# Shaping an antibody Fv against a (2Fe-2S)-binding protein

The starting design is an antibody Fv set against a (2Fe-2S)-binding protein from Actinomycetes. Its heavy chain meets charged residues, while its light chain rests on a largely nonpolar surface. Nothing here was made or tested; structures and binding effects alike are predictions.

Target, possibly a single domain: MAHVLRQVTEDLILIAMGGRRVLAQADCPHRGGRLLFSHVNERTLRISCPLHLSSFDIVDGKVASGPACDPLRIHAVLPEEGELP

Starting design: VH: EVQLQESGPSLVKPSQTLSLTCSVTGDSVSSGSSSWIRKFPGNKLEYMGYIASSGRTKYHPSLKSRISITRDTSKNQYYLQLNSVTTEDTATYYCARELMIYWGQGTSVTVSS VL: DIVLTQSPATLSVTPGDSVSLSCRASQSIKIALHWYQQKSHESPRLLIKYQMILESGIPSRFSGSGSGTDFTLSINSVETEDFGMYFCQQARSNPYTFGGGTKLEIK

Numbering is sequential along each chain. Heavy-chain CDR-H1 and CDR-H2 use serines to hydrogen-bond to target Glu10 and Asp11, while heavy-chain Asp27 and Glu98 pair with target Arg73. The light chain covers target Leu12, Leu23 and parts of the stretch from His75 to Pro85. Each round edits the current lead, initially this design.

## Round 1: Light-chain Ile53

Arginine goes in place of light-chain Ile53, which rests against target Leu78. Predicted affinity falls. The variant cannot be placed reliably, so a poor match between charge and leucine is only a possible explanation.

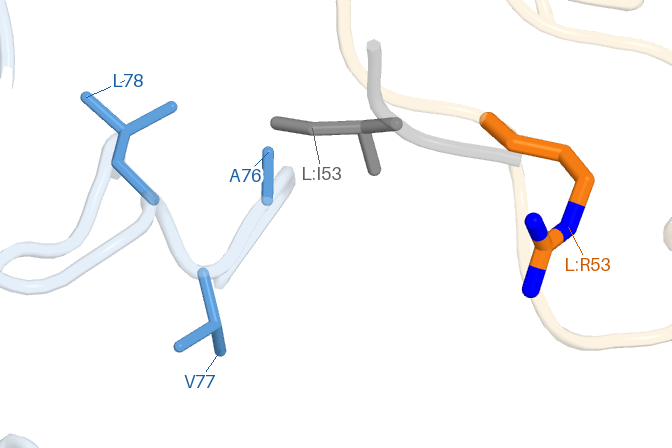
Arginine in place of light-chain Ile53, with the old side chain gray, the new one orange, and target Ala76, Val77 and Leu78 blue. The close-ups each come from a single predicted structure, whose polar contacts are dashed; the text counts only contacts that most of the models share.

## Round 2: Light-chain Ile31

The edit is glutamate in place of light-chain Ile31, a CDR-L1 residue lying against target Pro85. Computed binding goes down sharply. The pose is uncertain, but an acid may suit neither the nonpolar proline ring nor nearby target Glu83.

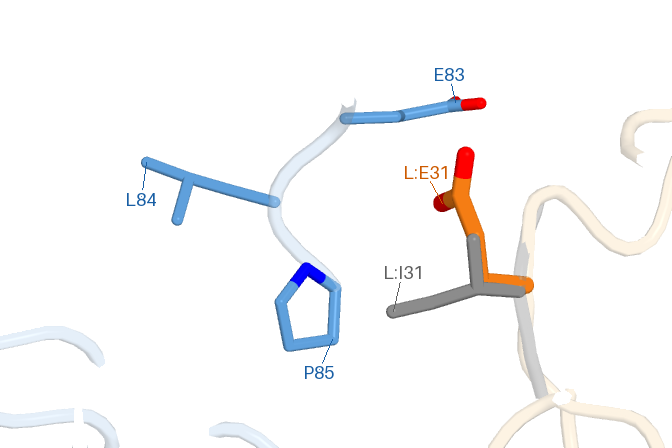
Glutamate in place of light-chain Ile31, overlaid on the earlier pose beside target Glu83, Leu84 and Pro85.

## Round 3: Heavy-chain Leu99

Heavy-chain Leu99 in CDR-H3 only grazes target Leu12. With methionine in its place, predicted affinity holds steady. Methionine settles against target His75, apparently adding little, and the edit is not kept.

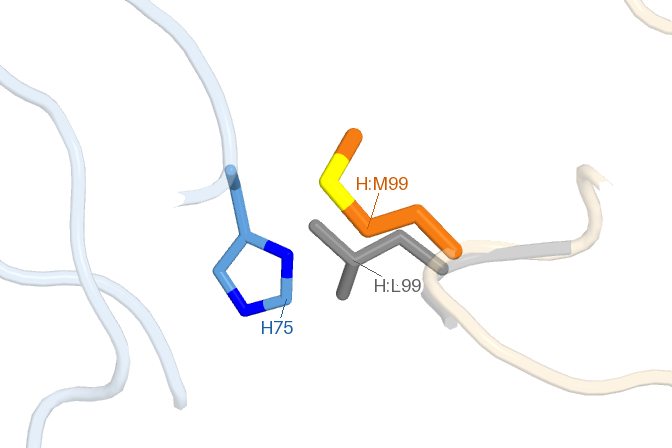
Methionine in place of heavy-chain Leu99 near target His75, with the old binder overlaid on the new pose.

## Round 4: Heavy-chain Asp27

Tyrosine goes in place of heavy-chain Asp27, the CDR-H1 salt-bridge partner of target Arg73. Predicted affinity rises, and the variant becomes the current lead.

The tyrosine merely brushes target Asp70. However, heavy-chain Ser31 trades its hydrogen bond to target Arg73 for one from its own backbone to target Gln25, and heavy-chain Ser53 gains one to the backbone of target Cys28. The benefit may come from how these loops settle.

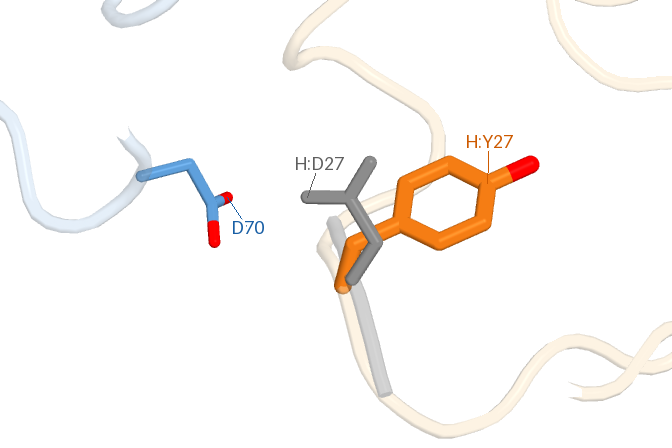
Tyrosine in place of heavy-chain Asp27 near target Asp70, with the old binder overlaid on the new pose.

## Round 5: Heavy-chain Tyr27 and Ala52

The heavy chain takes aspartate in place of Tyr27 and arginine in place of Ala52. The old residues lightly touch target Asp70 and target Asp27, respectively. Computed binding is about unchanged, so the current lead stays.

The pose shifts, and the arginine forms salt bridges with target Glu10, Asp11 and Asp27. The aspartate pairs with target Arg73 again, but the hydrogen bonds gained in round 4 disappear, as does a bridge from heavy-chain Arg56 to target Glu10. A helpful arginine may be offsetting the reversal of a helpful edit.

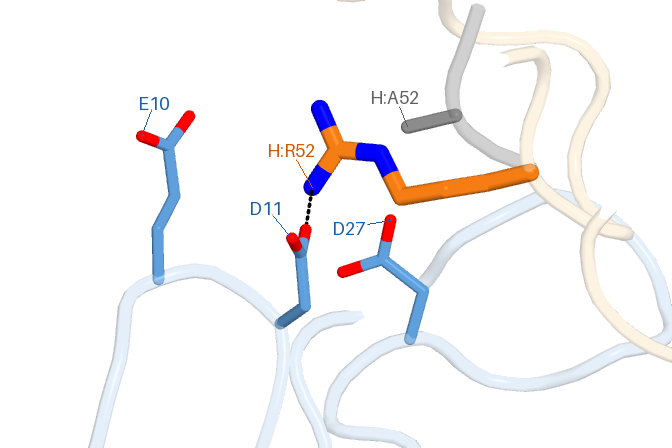
Arginine in place of heavy-chain Ala52, with target Glu10, Asp11 and Asp27.

## Round 6: Light-chain Tyr96

This round puts arginine in place of light-chain Tyr96, which skims target Asp11 from CDR-L3. The variant underperforms in silico. Arginine makes a salt bridge to that aspartate, but heavy-chain Tyr50 and Arg56 lose their hold on it. Displacing existing partners probably costs more than the new pair returns.

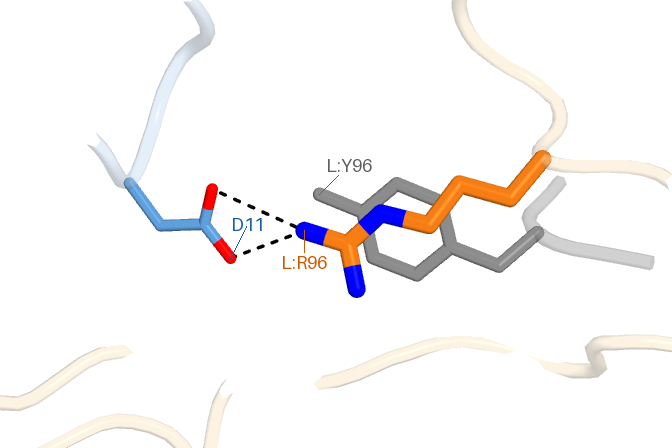
Arginine in place of light-chain Tyr96, beside target Asp11.

## Round 7: Light-chain Ala32

Leucine goes in place of light-chain Ala32, a CDR-L1 residue with no lasting target contact. Predicted affinity increases greatly, and the edit is carried forward.

Leucine reaches target Val8 and Pro85, likely filling nonpolar space that alanine leaves open. Elsewhere, heavy-chain Tyr102 meets target Arg73, and light-chain Tyr50 and Asn94 gain hydrogen bonds to target His75 and Glu10, respectively.

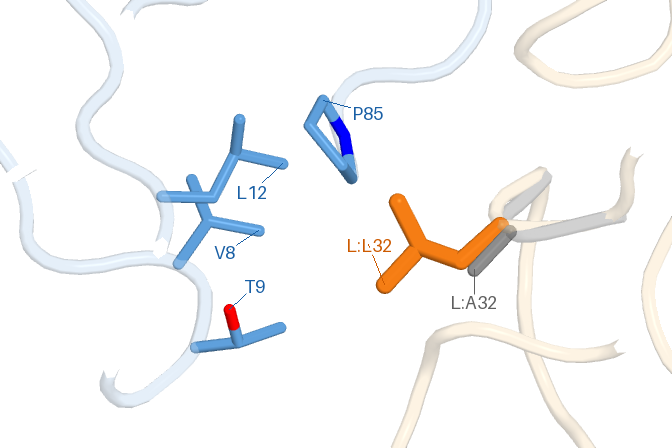
Leucine in place of light-chain Ala32, with target Val8, Thr9, Leu12 and Pro85.

## Round 8: Heavy-chain Gly32 and Ala52

The heavy chain receives tyrosine in place of Gly32 and arginine in place of Ala52, which make glancing contact with target Gln25 and Asp27, respectively. Computed binding goes up, and both edits join the current lead.

Tyrosine lies against target Gln25, Asp70 and Arg73 and hydrogen-bonds to the backbone of target Pro71. Arginine bridges target Glu10, Asp11 and Asp27 and bonds to the Glu10 backbone, while heavy-chain Tyr50 and Arg56 give up bonds to this acidic patch. Added packing and charge pairing could both contribute, and this round does not separate them.

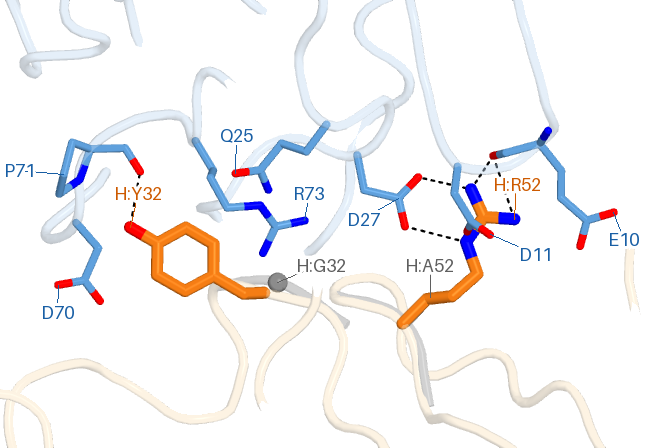
Tyrosine in place of heavy-chain Gly32 and arginine in place of heavy-chain Ala52, with target Glu10, Asp11, Gln25, Asp27, Asp70, Pro71 and Arg73.

## Round 9: Heavy-chain Glu98

Heavy-chain Glu98 in CDR-H3 leans on target Arg73 and forms a salt bridge with it. With arginine in its place, predicted affinity falls steeply.

The new side chain pairs with target Asp11 instead, and light-chain Asn94 and Tyr96 lose their hydrogen bonds to the acidic patch. Contacts gained elsewhere do not compensate. A likely problem is that target Arg73, already near heavy-chain Arg97, loses its countercharge.

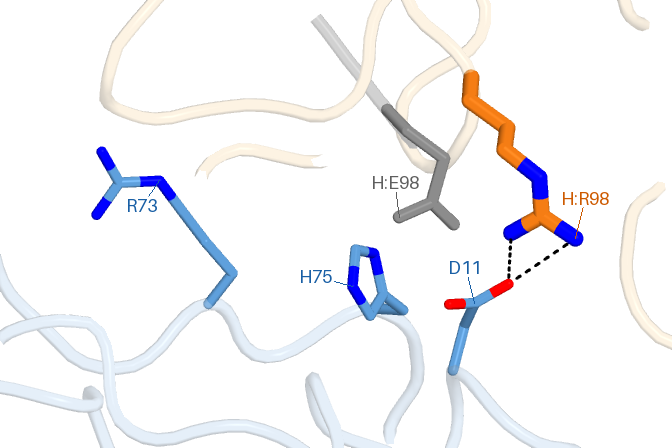
Arginine in place of heavy-chain Glu98, with target Asp11, Arg73 and His75.

## Round 10: Heavy-chain Ser30

Threonine goes in place of heavy-chain Ser30, which just reaches target Pro29. Computed binding stays level, and serine is retained. Threonine grazes target Pro29 and Arg31, and heavy-chain Ser31 gains a hydrogen bond to that proline's backbone. The position seems peripheral.

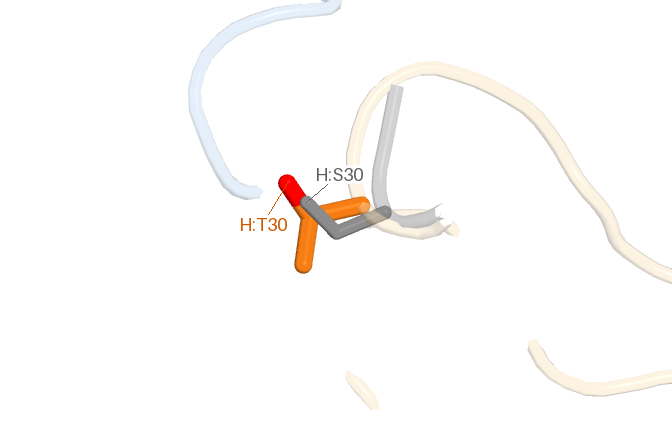
Threonine in place of heavy-chain Ser30, with no target residue near enough to draw.

## Round 11: Heavy-chain Glu98 and light-chain Ile31

The edits are aspartate in place of heavy-chain Glu98, the partner of target Arg73, and leucine in place of light-chain Ile31, which contacts target Glu83 and Pro85. The variant roughly matches the current lead in silico, and neither edit is kept. Aspartate preserves the packing and salt bridge, suggesting that charge matters more than length. Leucine only brushes target Glu83.

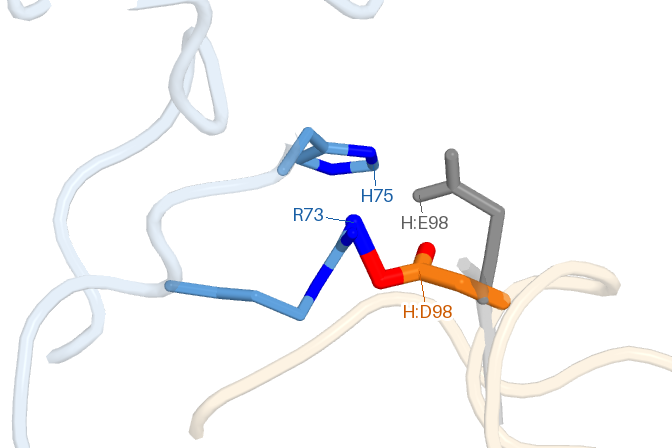
Aspartate in place of heavy-chain Glu98, with target Arg73 and His75.

## Round 12: Light-chain Lys49

Threonine goes in place of light-chain Lys49, a framework residue hydrogen-bonded to the backbone of target His75. Predicted affinity decreases greatly.

Threonine makes no stable contact, probably because it is too short. Across the interface, heavy-chain Ser28 loses its bond to target Asp70, and heavy-chain Ser31 leaves target Gln25 and Pro29, although other contacts form. The lysine may help position the whole Fv.

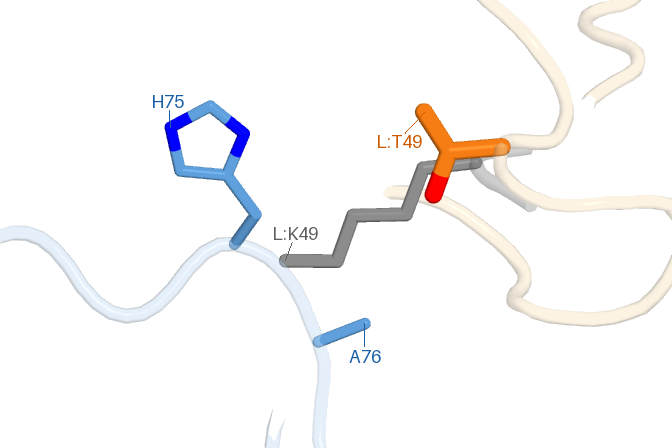
Threonine in place of light-chain Lys49, with target His75 and Ala76.

## Round 13: Heavy-chain Lys58

The edit is arginine in place of heavy-chain Lys58, which lies along target Glu10 in a salt bridge. Predicted affinity hardly moves, and lysine stays. Arginine makes the same contacts, so either cation seems adequate. Elsewhere, heavy-chain Glu98 gains a hydrogen bond to target His75, while light-chain Leu32 loses touch with target Val8.

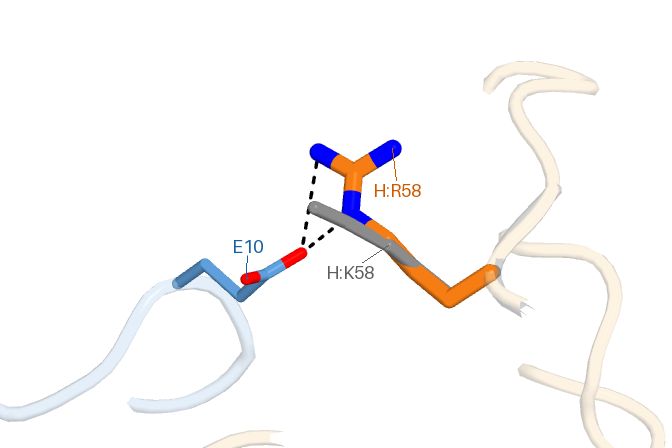
Arginine in place of heavy-chain Lys58, beside target Glu10.

## Round 14: Light-chain Lys30

Light-chain Lys30 sits against target Pro85. With serine in its place, computed binding is much the same, and the current lead stands. Serine scarcely reaches the proline, while heavy-chain Glu98 again bonds to target His75. The lysine's contact appears dispensable.

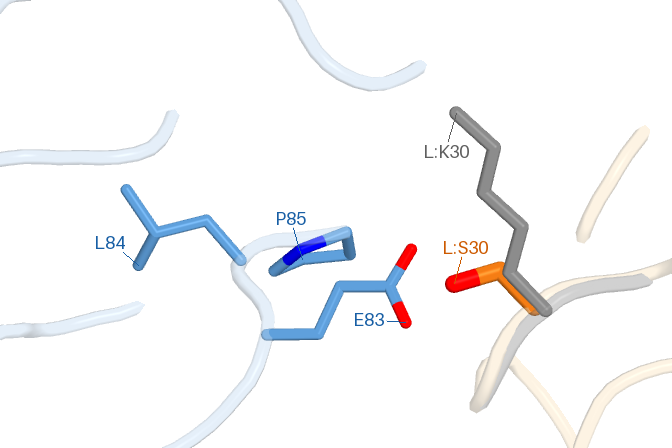
Serine in place of light-chain Lys30, with target Glu83, Leu84 and Pro85.

## Round 15: Light-chain Ile31

Leucine alone now goes in place of light-chain Ile31, which touches target Glu83 and Pro85. Predicted affinity shows no clear change, so isoleucine remains. Leucine keeps the proline contact. Together with round 2, this suggests that nonpolar character matters more here than branching.

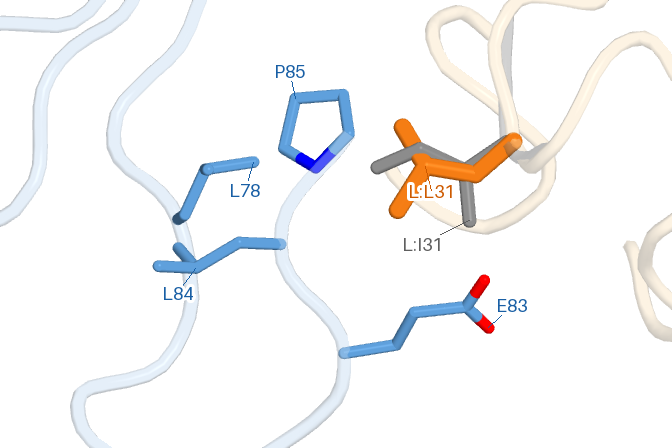
Leucine in place of light-chain Ile31, with target Leu78, Glu83, Leu84 and Pro85.

## Round 16: Light-chain Lys30 and Ile31

The light chain takes serine in place of Lys30 and leucine in place of Ile31. Both old residues contact target Pro85, and the isoleucine also meets target Glu83. In silico, the variant performs about like the current lead and is not adopted.

Serine skims target Glu83, Leu84 and Pro85, and leucine rests on that glutamate. Heavy-chain Glu98 bonds to target His75, while heavy-chain Ser54 leaves target Gly32. This edge seems to tolerate modest repacking.

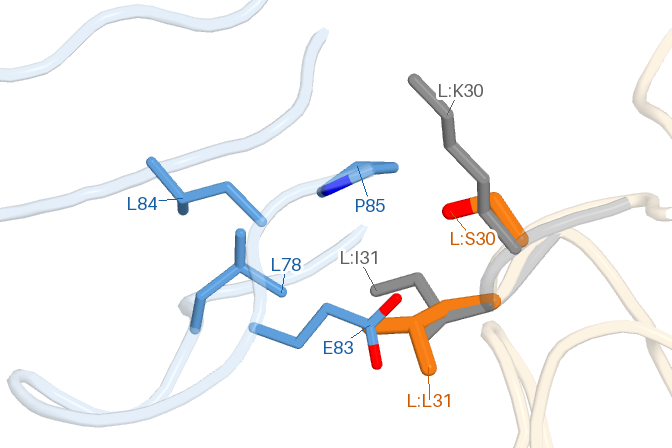
Serine in place of light-chain Lys30 and leucine in place of light-chain Ile31, with target Leu78, Glu83, Leu84 and Pro85.

## What this target wants

The best design comes from round 8, with predicted affinity far above the start. It carries heavy-chain Tyr27, Tyr32 and Arg52 and light-chain Leu32.

Final design: VH: EVQLQESGPSLVKPSQTLSLTCSVTGYSVSSYSSSWIRKFPGNKLEYMGYIRSSGRTKYHPSLKSRISITRDTSKNQYYLQLNSVTTEDTATYYCARELMIYWGQGTSVTVSS VL: DIVLTQSPATLSVTPGDSVSLSCRASQSIKILLHWYQQKSHESPRLLIKYQMILESGIPSRFSGSGSGTDFTLSINSVETEDFGMYFCQQARSNPYTFGGGTKLEIK

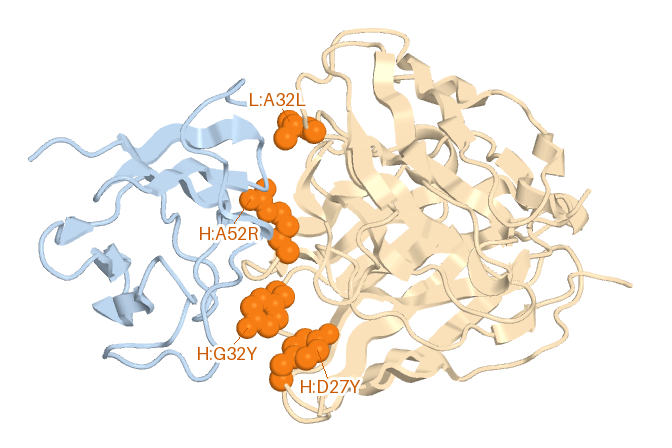
The final complex, with the target pale blue, the binder pale orange and side chains that differ from the start as orange spheres.

On the light chain, the predictions favor leucine at position 32 to reach target Val8 and Pro85, isoleucine or leucine at 31, and lysine at 49 to reach the backbone of target His75.

On the heavy chain, they favor an acid at 98 facing target Arg73, and tyrosine over aspartate at 27. They also favor tyrosine at 32, against target Gln25, Asp70 and Arg73, together with arginine at 52, against target Glu10, Asp11 and Asp27. Lysine and arginine serve about equally at heavy-chain 58.

The predictions argue against glutamate at light-chain 31, arginine at light-chain 53 or 96, threonine at light-chain 49, and charge reversal at heavy-chain 98. A new salt bridge should be weighed against the contacts it displaces.